Client: What stands out on this acyl carrier protein is the serine of its Asp-Ser-Leu motif, the residue that carries the phosphopantetheine arm in this family. How should an antibody approach that neighbourhood? Here are the sequences, with the heavy and light chains numbered straight through from the first residue.
The target: MLQGGESMDAKEIYAKLNELVAEKTGGQQVAPDTNLADLGLDSLDRADVMMRIEDEFSIQFTEEEMTGIATLSDLEKCIEKKLAD
The starting antibody: VH: QVQLVQSGAEVKKPGSSVKVSCKASGGTFSRHGISWVRQAPGQGLEWMGGIIPIFGITNYAQKFQGRVTITADESTSTAYMELSSLRSEDTAVYYCARRIYGDSSILGIWGQGTMVTVSS VL: DIQMTQSPSTLSASVGDRVTITCRASRDIINKVAWYQQKPGKAPKLLIYLASKLPSGVPSRFSGSGSGTEFTLTISSLQPDDFATYYCQQTKYSSPKTFGGGTKVEIK

Predicted complex (target, then binder):
Amino acid sequence: MLQGGESMDAKEIYAKLNELVAEKTGGQQVAPDTNLADLGLDSLDRADVMMRIEDEFSIQFTEEEMTGIATLSDLEKCIEKKLAD
Amino acid sequence: QVQLVQSGAEVKKPGSSVKVSCKASGGTFSRHGISWVRQAPGQGLEWMGGIIPIFGITNYAQKFQGRVTITADESTSTAYMELSSLRSEDTAVYYCARRIYGDSSILGIWGQGTMVTVSS
Amino acid sequence: DIQMTQSPSTLSASVGDRVTITCRASRDIINKVAWYQQKPGKAPKLLIYLASKLPSGVPSRFSGSGSGTEFTLTISSLQPDDFATYYCQQTKYSSPKTFGGGTKVEIK
């Protein structure tokens, strides 16, 4: 069946993303349109968050995605796309 | 089972450079963070920097910025740490350690250490 | 940078003693602390992560607790193999990885 079964909706994905990012930023919630570069995370912190997302959702990011996704909203959309695969 | 095996001890003169290798075996390499931590004789642990090999993403402790370069070669599953402009204070054991997914800062697997002695 | 202040720097104990080592973070790090054991001439070994979780293979006499800025490592009944130096580390931030100054546990 091409469609069906359980999937996470955008709200669930955002909640988890905020949890993972907040652990790095001191607990503040991050708006969907926030540029990840503006959160003050260094390159290792960003990569760490991205790899924790891989583990949480059982997905794998490409090199371009690891370094290039700009906003939390773009990240959420990328996760939805990979979960649909 | 993953193991980290480091290059052998080095004796260096002040002003020179040292490059220490850290080869991973028995497991995956490219997507696991590698950190470098040093320990001067009788002293505590001091983080120097780290790398994510597949992406070449690095960061360095401010104390070492400009003197340390961390690289990785995926084809040989080997990370490298090069420290330049050596001084006697750089005499230490240099460890590589692998970060664990799910909690980025946890150093779960350690190499055996490489003694670097800086003396005139 | 987060400073990790570890105490005591040295303690003397006998086999069978309950040993407690403390670590204070200069800022709230939630539960993001790891503990390492190091024996002379050997690399550190991960002992506790996320303040209280034990990796596979670590004896159950080791336990960790705390949150916020105060953390403890406890050895419930000290064994001969436990005479070593112990380090805490903040794990909230990937860079810099800040360690405590260490606690050497010696034979009384």

Consultant: The serine is S43, with D42 and L44 beside it. Around it lie acids (D45, D48, E54, D55), greasy side chains (A47, M51, M66) and, further along, E23 and K24. Heavy R31 starts out paired with E54 and heavy R99 with D48, while heavy I52 and I57 cover greasy patches. Bear in mind that the structures and the rankings are both computed; no binding has been tested in the lab.

Client: The first candidate has two mutations: heavy G to Y at position 102, and light K to Q at position 32. What do the old residues do?

Consultant: Heavy G102, in CDR-H3, offers a backbone hydrogen bond to target R52. Light K32, in CDR-L1, forms a salt bridge with E23. The pair is predicted to strengthen binding, so this candidate becomes the baseline. Heavy Y102 now lies against M51, R52 and D55 and hydrogen-bonds to D55, while light Q32 bonds to the backbone of E23. The likely gain is the broad tyrosine side chain where glycine has none, though the two mutations are not separated here.

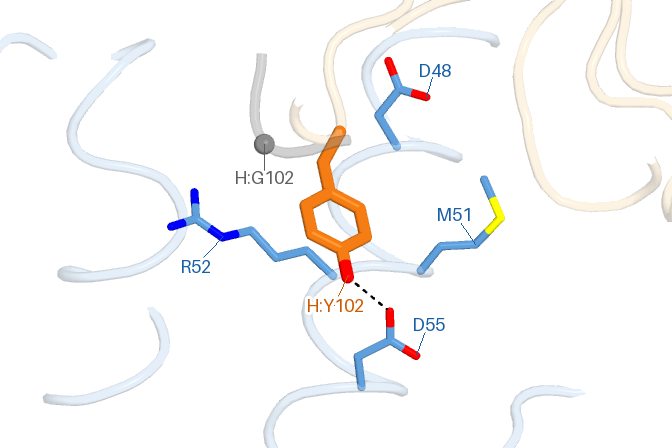
Heavy G to Y at position 102, old side chain gray and new one orange, with target D48, M51, R52 and D55 in blue and the old binder laid onto the new pose. Dashes in these pictures mark polar contacts in a single prediction; some don't hold up in repeat predictions, and the text doesn't count them.

Client: Next, heavy R to S at position 31?

Consultant: Heavy R31 is in CDR-H1, where it touches M51 and forms salt bridges with E54 and D55. With serine, predicted binding is far weaker, and the baseline stands. The model cannot place S31 with confidence. A small, uncharged side chain probably cannot replace arginine's pairing with two acids.

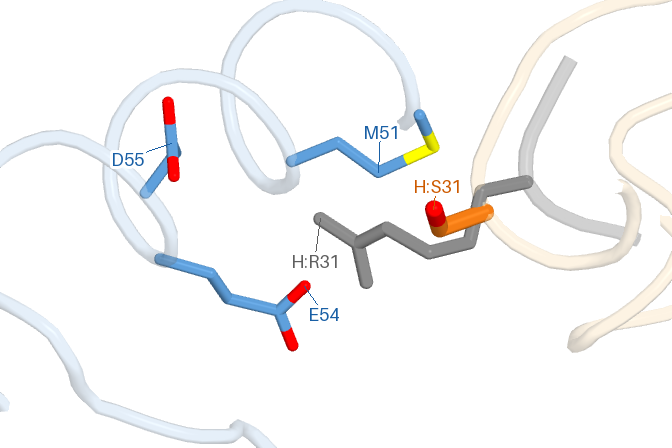
Heavy R to S at position 31, shown with target M51, E54 and D55.

Client: And heavy S to N at position 104?

Consultant: Heavy S104 sits in CDR-H3 and hydrogen-bonds to D48 through both its backbone and its side chain. The asparagine candidate scores below the baseline, which is kept. N104 has only marginal contact with K24, D45 and D48, and a new salt bridge from light K97 to D45 does not make up for it. Both residues are polar, so asparagine's larger size may be the problem.

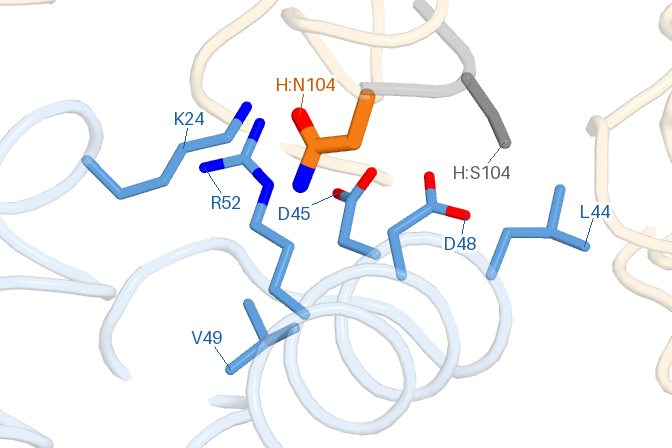
Heavy S to N at position 104, shown with target K24, L44, D45, D48, V49 and R52.

Client: What about heavy T to L at position 58?

Consultant: That is a CDR-H2 residue whose backbone hydrogen-bonds to S43. The mutation is predicted to be severely damaging, so the baseline is unchanged, and the position of L58 is uncertain. The contacts do not fully explain this, since leucine also has a backbone; a greasy side chain may simply suit this polar spot badly.

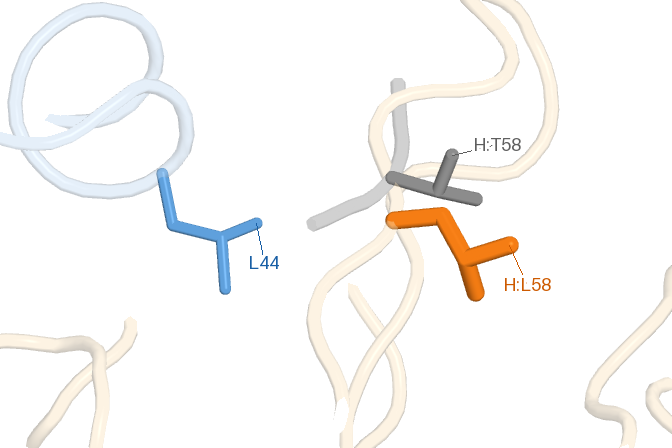
Heavy T to L at position 58, shown with target L44.

Client: Now a pair: heavy F to K at position 55 and light S to H at position 95.

Consultant: Heavy F55, in CDR-H2, rests on E63 and M66. Light S95, in CDR-L3, only grazes D42. Together the mutations are predicted to be tolerated: the score is about level, and the baseline is retained. K55 keeps the M66 contact but not the one with E63, and H95 still just grazes D42. The surviving M66 contact may be why so little changes.

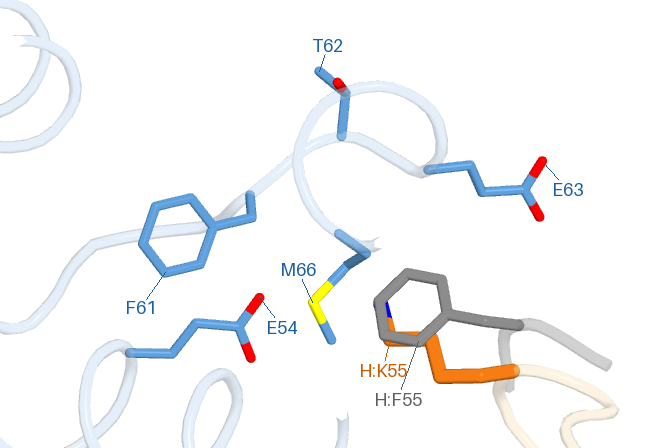
Heavy F to K at position 55, shown with target E54, F61, T62, E63 and M66.

Client: Another pair: heavy T to E at position 58 and heavy S to T at position 105?

Consultant: Heavy T58 makes its backbone bond to S43, and S105, in CDR-H3, sits loosely near K24 and D45. This candidate is expected to reduce affinity sharply, and the baseline holds. The whole pose shifts: E58 finds no lasting partner, T105 has slight contact with K24 and D48, and heavy R31 loses its salt bridge with D55. A negative charge near an acidic surface is a plausible cause, but the pair leaves that unproven.

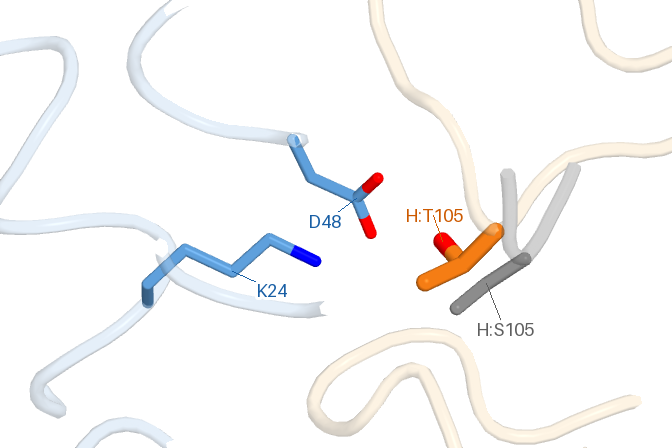
Heavy S to T at position 105, shown with target K24 and D48 and the old binder laid onto the new pose.

Client: Then heavy F to H at position 55 with heavy N to Q at position 59?

Consultant: Both are in CDR-H2. F55 rests on E63 and M66; N59 hydrogen-bonds to D42 and touches L44. Predicted binding is stronger, and this candidate is the new baseline. H55 stays on M66, while Q59 contacts D42 and L44 and hydrogen-bonds to both the side chain and the backbone of S43. Glutamine's extra length may help it reach the serine, but the credit is shared.

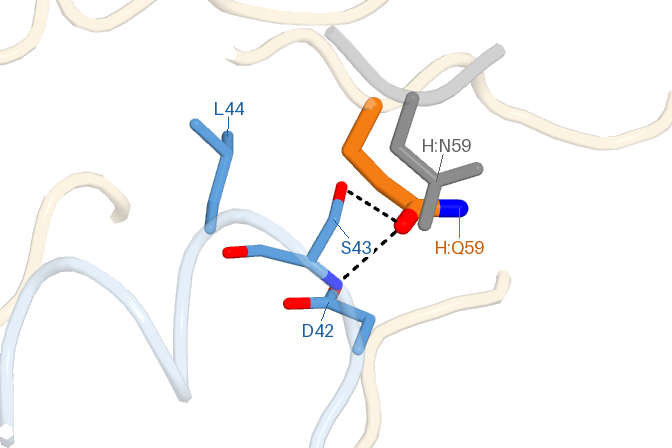
Heavy N to Q at position 59, shown with target D42, S43 and L44.

Client: Heavy Y to L at position 102?

Consultant: In the baseline, Y102 lies against M51, R52 and D55 and hydrogen-bonds to D55. Leucine scores below it, so tyrosine stays. L102 touches only R52, and heavy S104 loses its hydrogen bonds to D48. Leucine is greasy but has no hydroxyl and no aromatic ring, which probably explains the poorer fit.

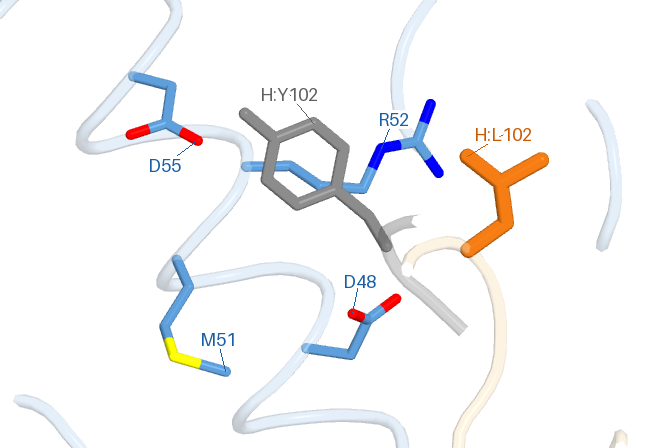
Heavy Y to L at position 102, shown with target D48, M51, R52 and D55.

Client: Heavy G to L at position 50, together with light S to R at position 94?

Consultant: Heavy G50, in CDR-H2, has slight contact with L44; light S94, in CDR-L3, lies against D42. The combination is predicted to weaken binding and is not carried forward. That may surprise you, because L50 now presses on L44 and R94 forms salt bridges with D42 and D45. But R94 also sits near K24, another positive charge, and heavy I52, I57 and T58 lose contacts with A47 and S43. The new contacts seem to cost more than they bring.

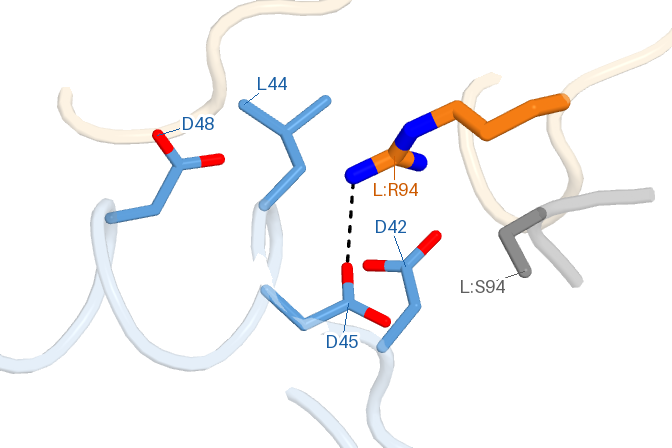
Light S to R at position 94, shown with target D42, L44, D45 and D48.

Client: Heavy I to N at position 57 and light S to P at position 94?

Consultant: Heavy I57, in CDR-H2, covers S43 and A47, and light S94 lies against D42. Predicted binding is much weaker, and the baseline remains. N57 hydrogen-bonds to S43 but gives up A47; P94 keeps its D42 contact; heavy Q59 loses its bond to the S43 side chain. Trading a greasy side chain for a polar one is the likelier fault, though the pair does not isolate it.

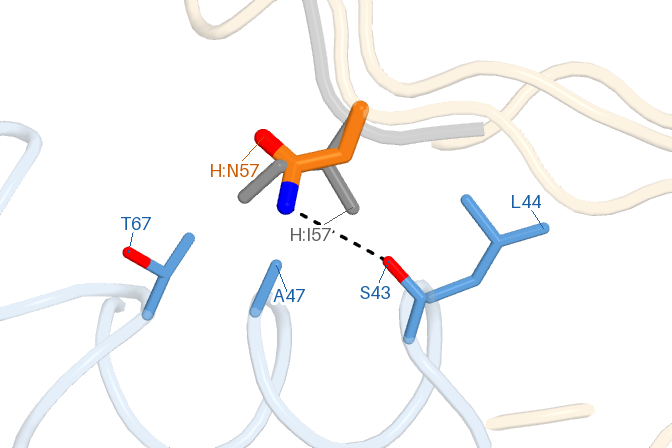
Heavy I to N at position 57, shown with target S43, L44, A47 and T67.

Client: Heavy D to L at position 103?

Consultant: This CDR-H3 aspartate has a salt bridge with K24 but also sits near D45 and D48, which share its charge. The mutation is predicted to be advantageous, and it becomes part of the baseline. L103 contacts V21 and E23, and its backbone hydrogen-bonds to K24. Heavy R99 gains a salt bridge with D45, although heavy Y102 gives up its bond to D55. Relief from like charges probably outweighs the lost salt bridge.

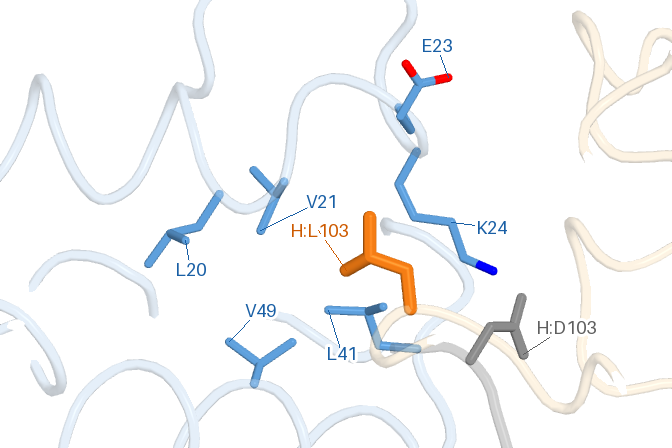
Heavy D to L at position 103, shown with target L20, V21, E23, K24, L41 and V49 and the old binder laid onto the new pose.

Client: Heavy Y to G at position 102 with heavy L to N at position 103?

Consultant: Y102 now touches L20, D48, V49 and R52 and hydrogen-bonds to the backbone of L20. L103 holds V21, E23 and K24. The double mutation is predicted to be badly damaging, so neither change is kept. G102 has just a backbone bond to D48, and N103 makes only faint contact with E23 and D48. Losing two sizeable side chains at once is the likely reason.

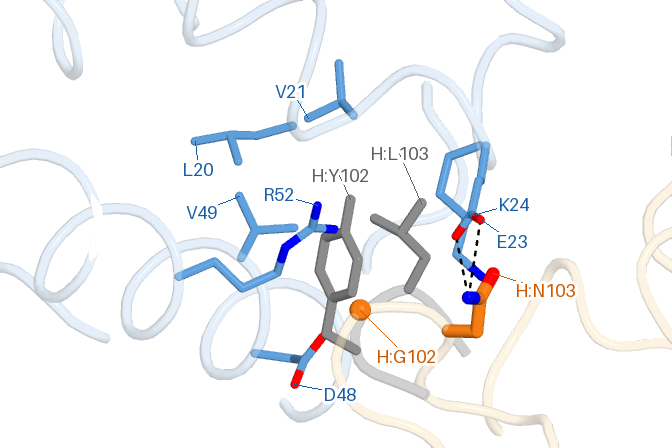
Heavy Y to G at position 102 and heavy L to N at position 103, shown with target L20, V21, E23, K24, D48, V49 and R52.

Client: Heavy S to D at position 104?

Consultant: S104 currently makes a backbone hydrogen bond to D45. Aspartate is expected to reduce affinity by a wide margin, and the baseline stays put. D104 ends up close to E23, and heavy Y102 loses its bond to L20. Repulsion between negative charges is the natural inference.

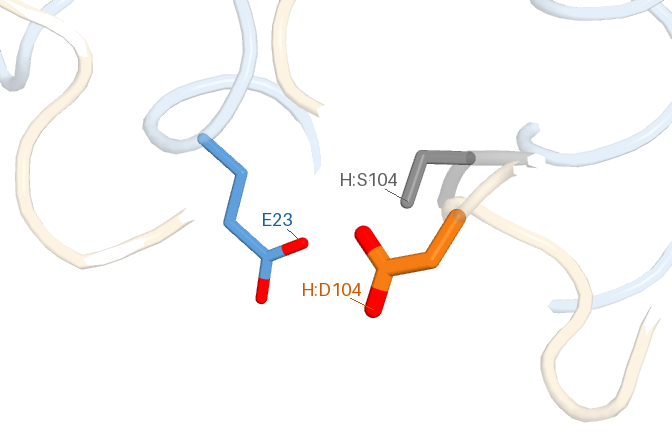
Heavy S to D at position 104, shown with target E23 and the old binder laid onto the new pose.

Client: Heavy R to L at position 99 and heavy Y to D at position 102?

Consultant: R99, in CDR-H3, touches L44 and forms salt bridges with D45 and D48; Y102 has the contacts around L20 and R52 already described. This candidate scores far below the baseline, which is unaltered. L99 has no stable contact with the target, and D102 is only loosely near E23 and R52. Losing a positive charge while adding a negative one suits an acidic surface poorly, but the two effects cannot be divided.

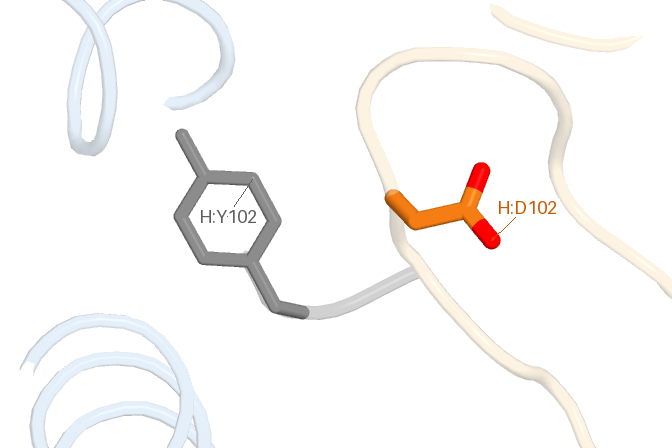
Heavy Y to D at position 102, with the old binder laid onto the new pose and no target residue close enough to be drawn.

Client: Heavy Y to E at position 101, with light Y to P at position 93?

Consultant: Heavy Y101, in CDR-H3, rests on E23, and light Y93, in CDR-L3, has a slight contact with G40. The pair is predicted to weaken binding severely, leaving the baseline as it is. P93 gains K24, L41 and D45, yet E101 has no stable contact, and heavy Y102 lets go of L20. Glutamate facing E23 is a likely culprit, though proline could contribute.

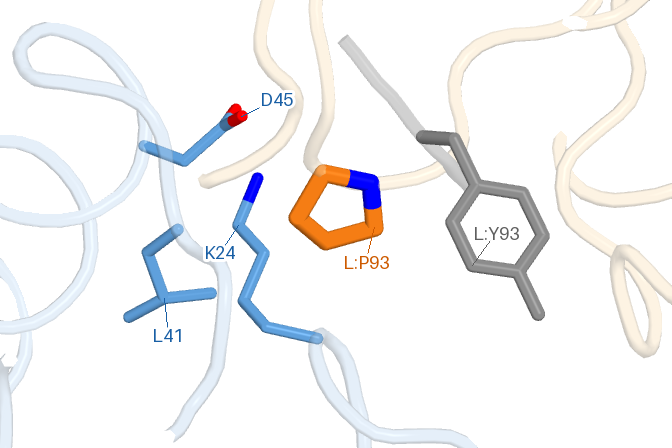
Light Y to P at position 93, shown with target K24, L41 and D45 and the old binder laid onto the new pose.

Client: Heavy I to L at position 51 and heavy L to V at position 103?

Consultant: I51, in CDR-H2, makes slight contact with L44; L103 holds V21, E23 and K24. Predicted binding is far weaker, and the baseline does not change. L51 behaves much like I51, but V103 only skims E23 and loses both V21 and the bond to K24. Valine's smaller side chain may fall short, although the pairing leaves some doubt.

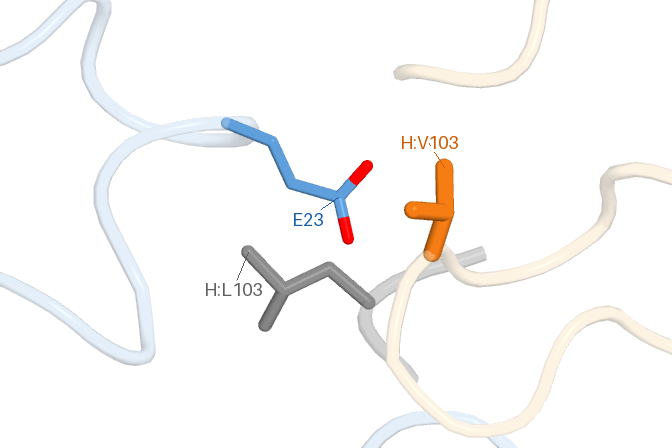
Heavy L to V at position 103, shown with target E23 and the old binder laid onto the new pose.

Client: That completes the set. Which design comes out on top?

Consultant: The baseline that gained heavy L103. It also carries heavy H55, Q59 and Y102 and light Q32, and it scores far above the starting antibody. Its full sequence: VH: QVQLVQSGAEVKKPGSSVKVSCKASGGTFSRHGISWVRQAPGQGLEWMGGIIPIHGITQYAQKFQGRVTITADESTSTAYMELSSLRSEDTAVYYCARRIYYLSSILGIWGQGTMVTVSS VL: DIQMTQSPSTLSASVGDRVTITCRASRDIINQVAWYQQKPGKAPKLLIYLASKLPSGVPSRFSGSGSGTEFTLTISSLQPDDFATYYCQQTKYSSPKTFGGGTKVEIK

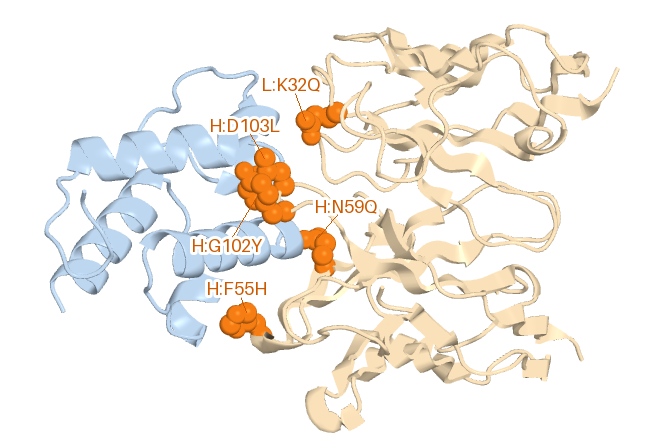
The whole final complex, target pale blue and binder pale orange, with side chains that differ from the start as orange spheres.

Client: So what does this target want from a binder?

Consultant: The predictions favor positive charge facing the acids: heavy R31 for E54 and D55, where serine alone is a heavy loss, and heavy R99 for D45 and D48, tested only within a pair. They favor a large aromatic at heavy 102, where leucine, glycine and aspartate all score lower, and leucine at heavy 103, where aspartate scores lower alone and asparagine and valine do so in pairs.

Heavy 104 favors small, uncharged serine, and heavy 58 favors threonine for reasons the contacts leave unclear. Greasy I57 looks worth keeping, and Q59 looks useful beside S43, but both rest on paired mutations, as does light Q32. Heavy 55 is more forgiving.

Above all, avoid adding acids to the heavy-chain loops facing this surface. Extra positive charge is no guarantee either: light R94 gains salt bridges in a candidate that still scores lower. A new contact helps only if the rest of the interface survives it.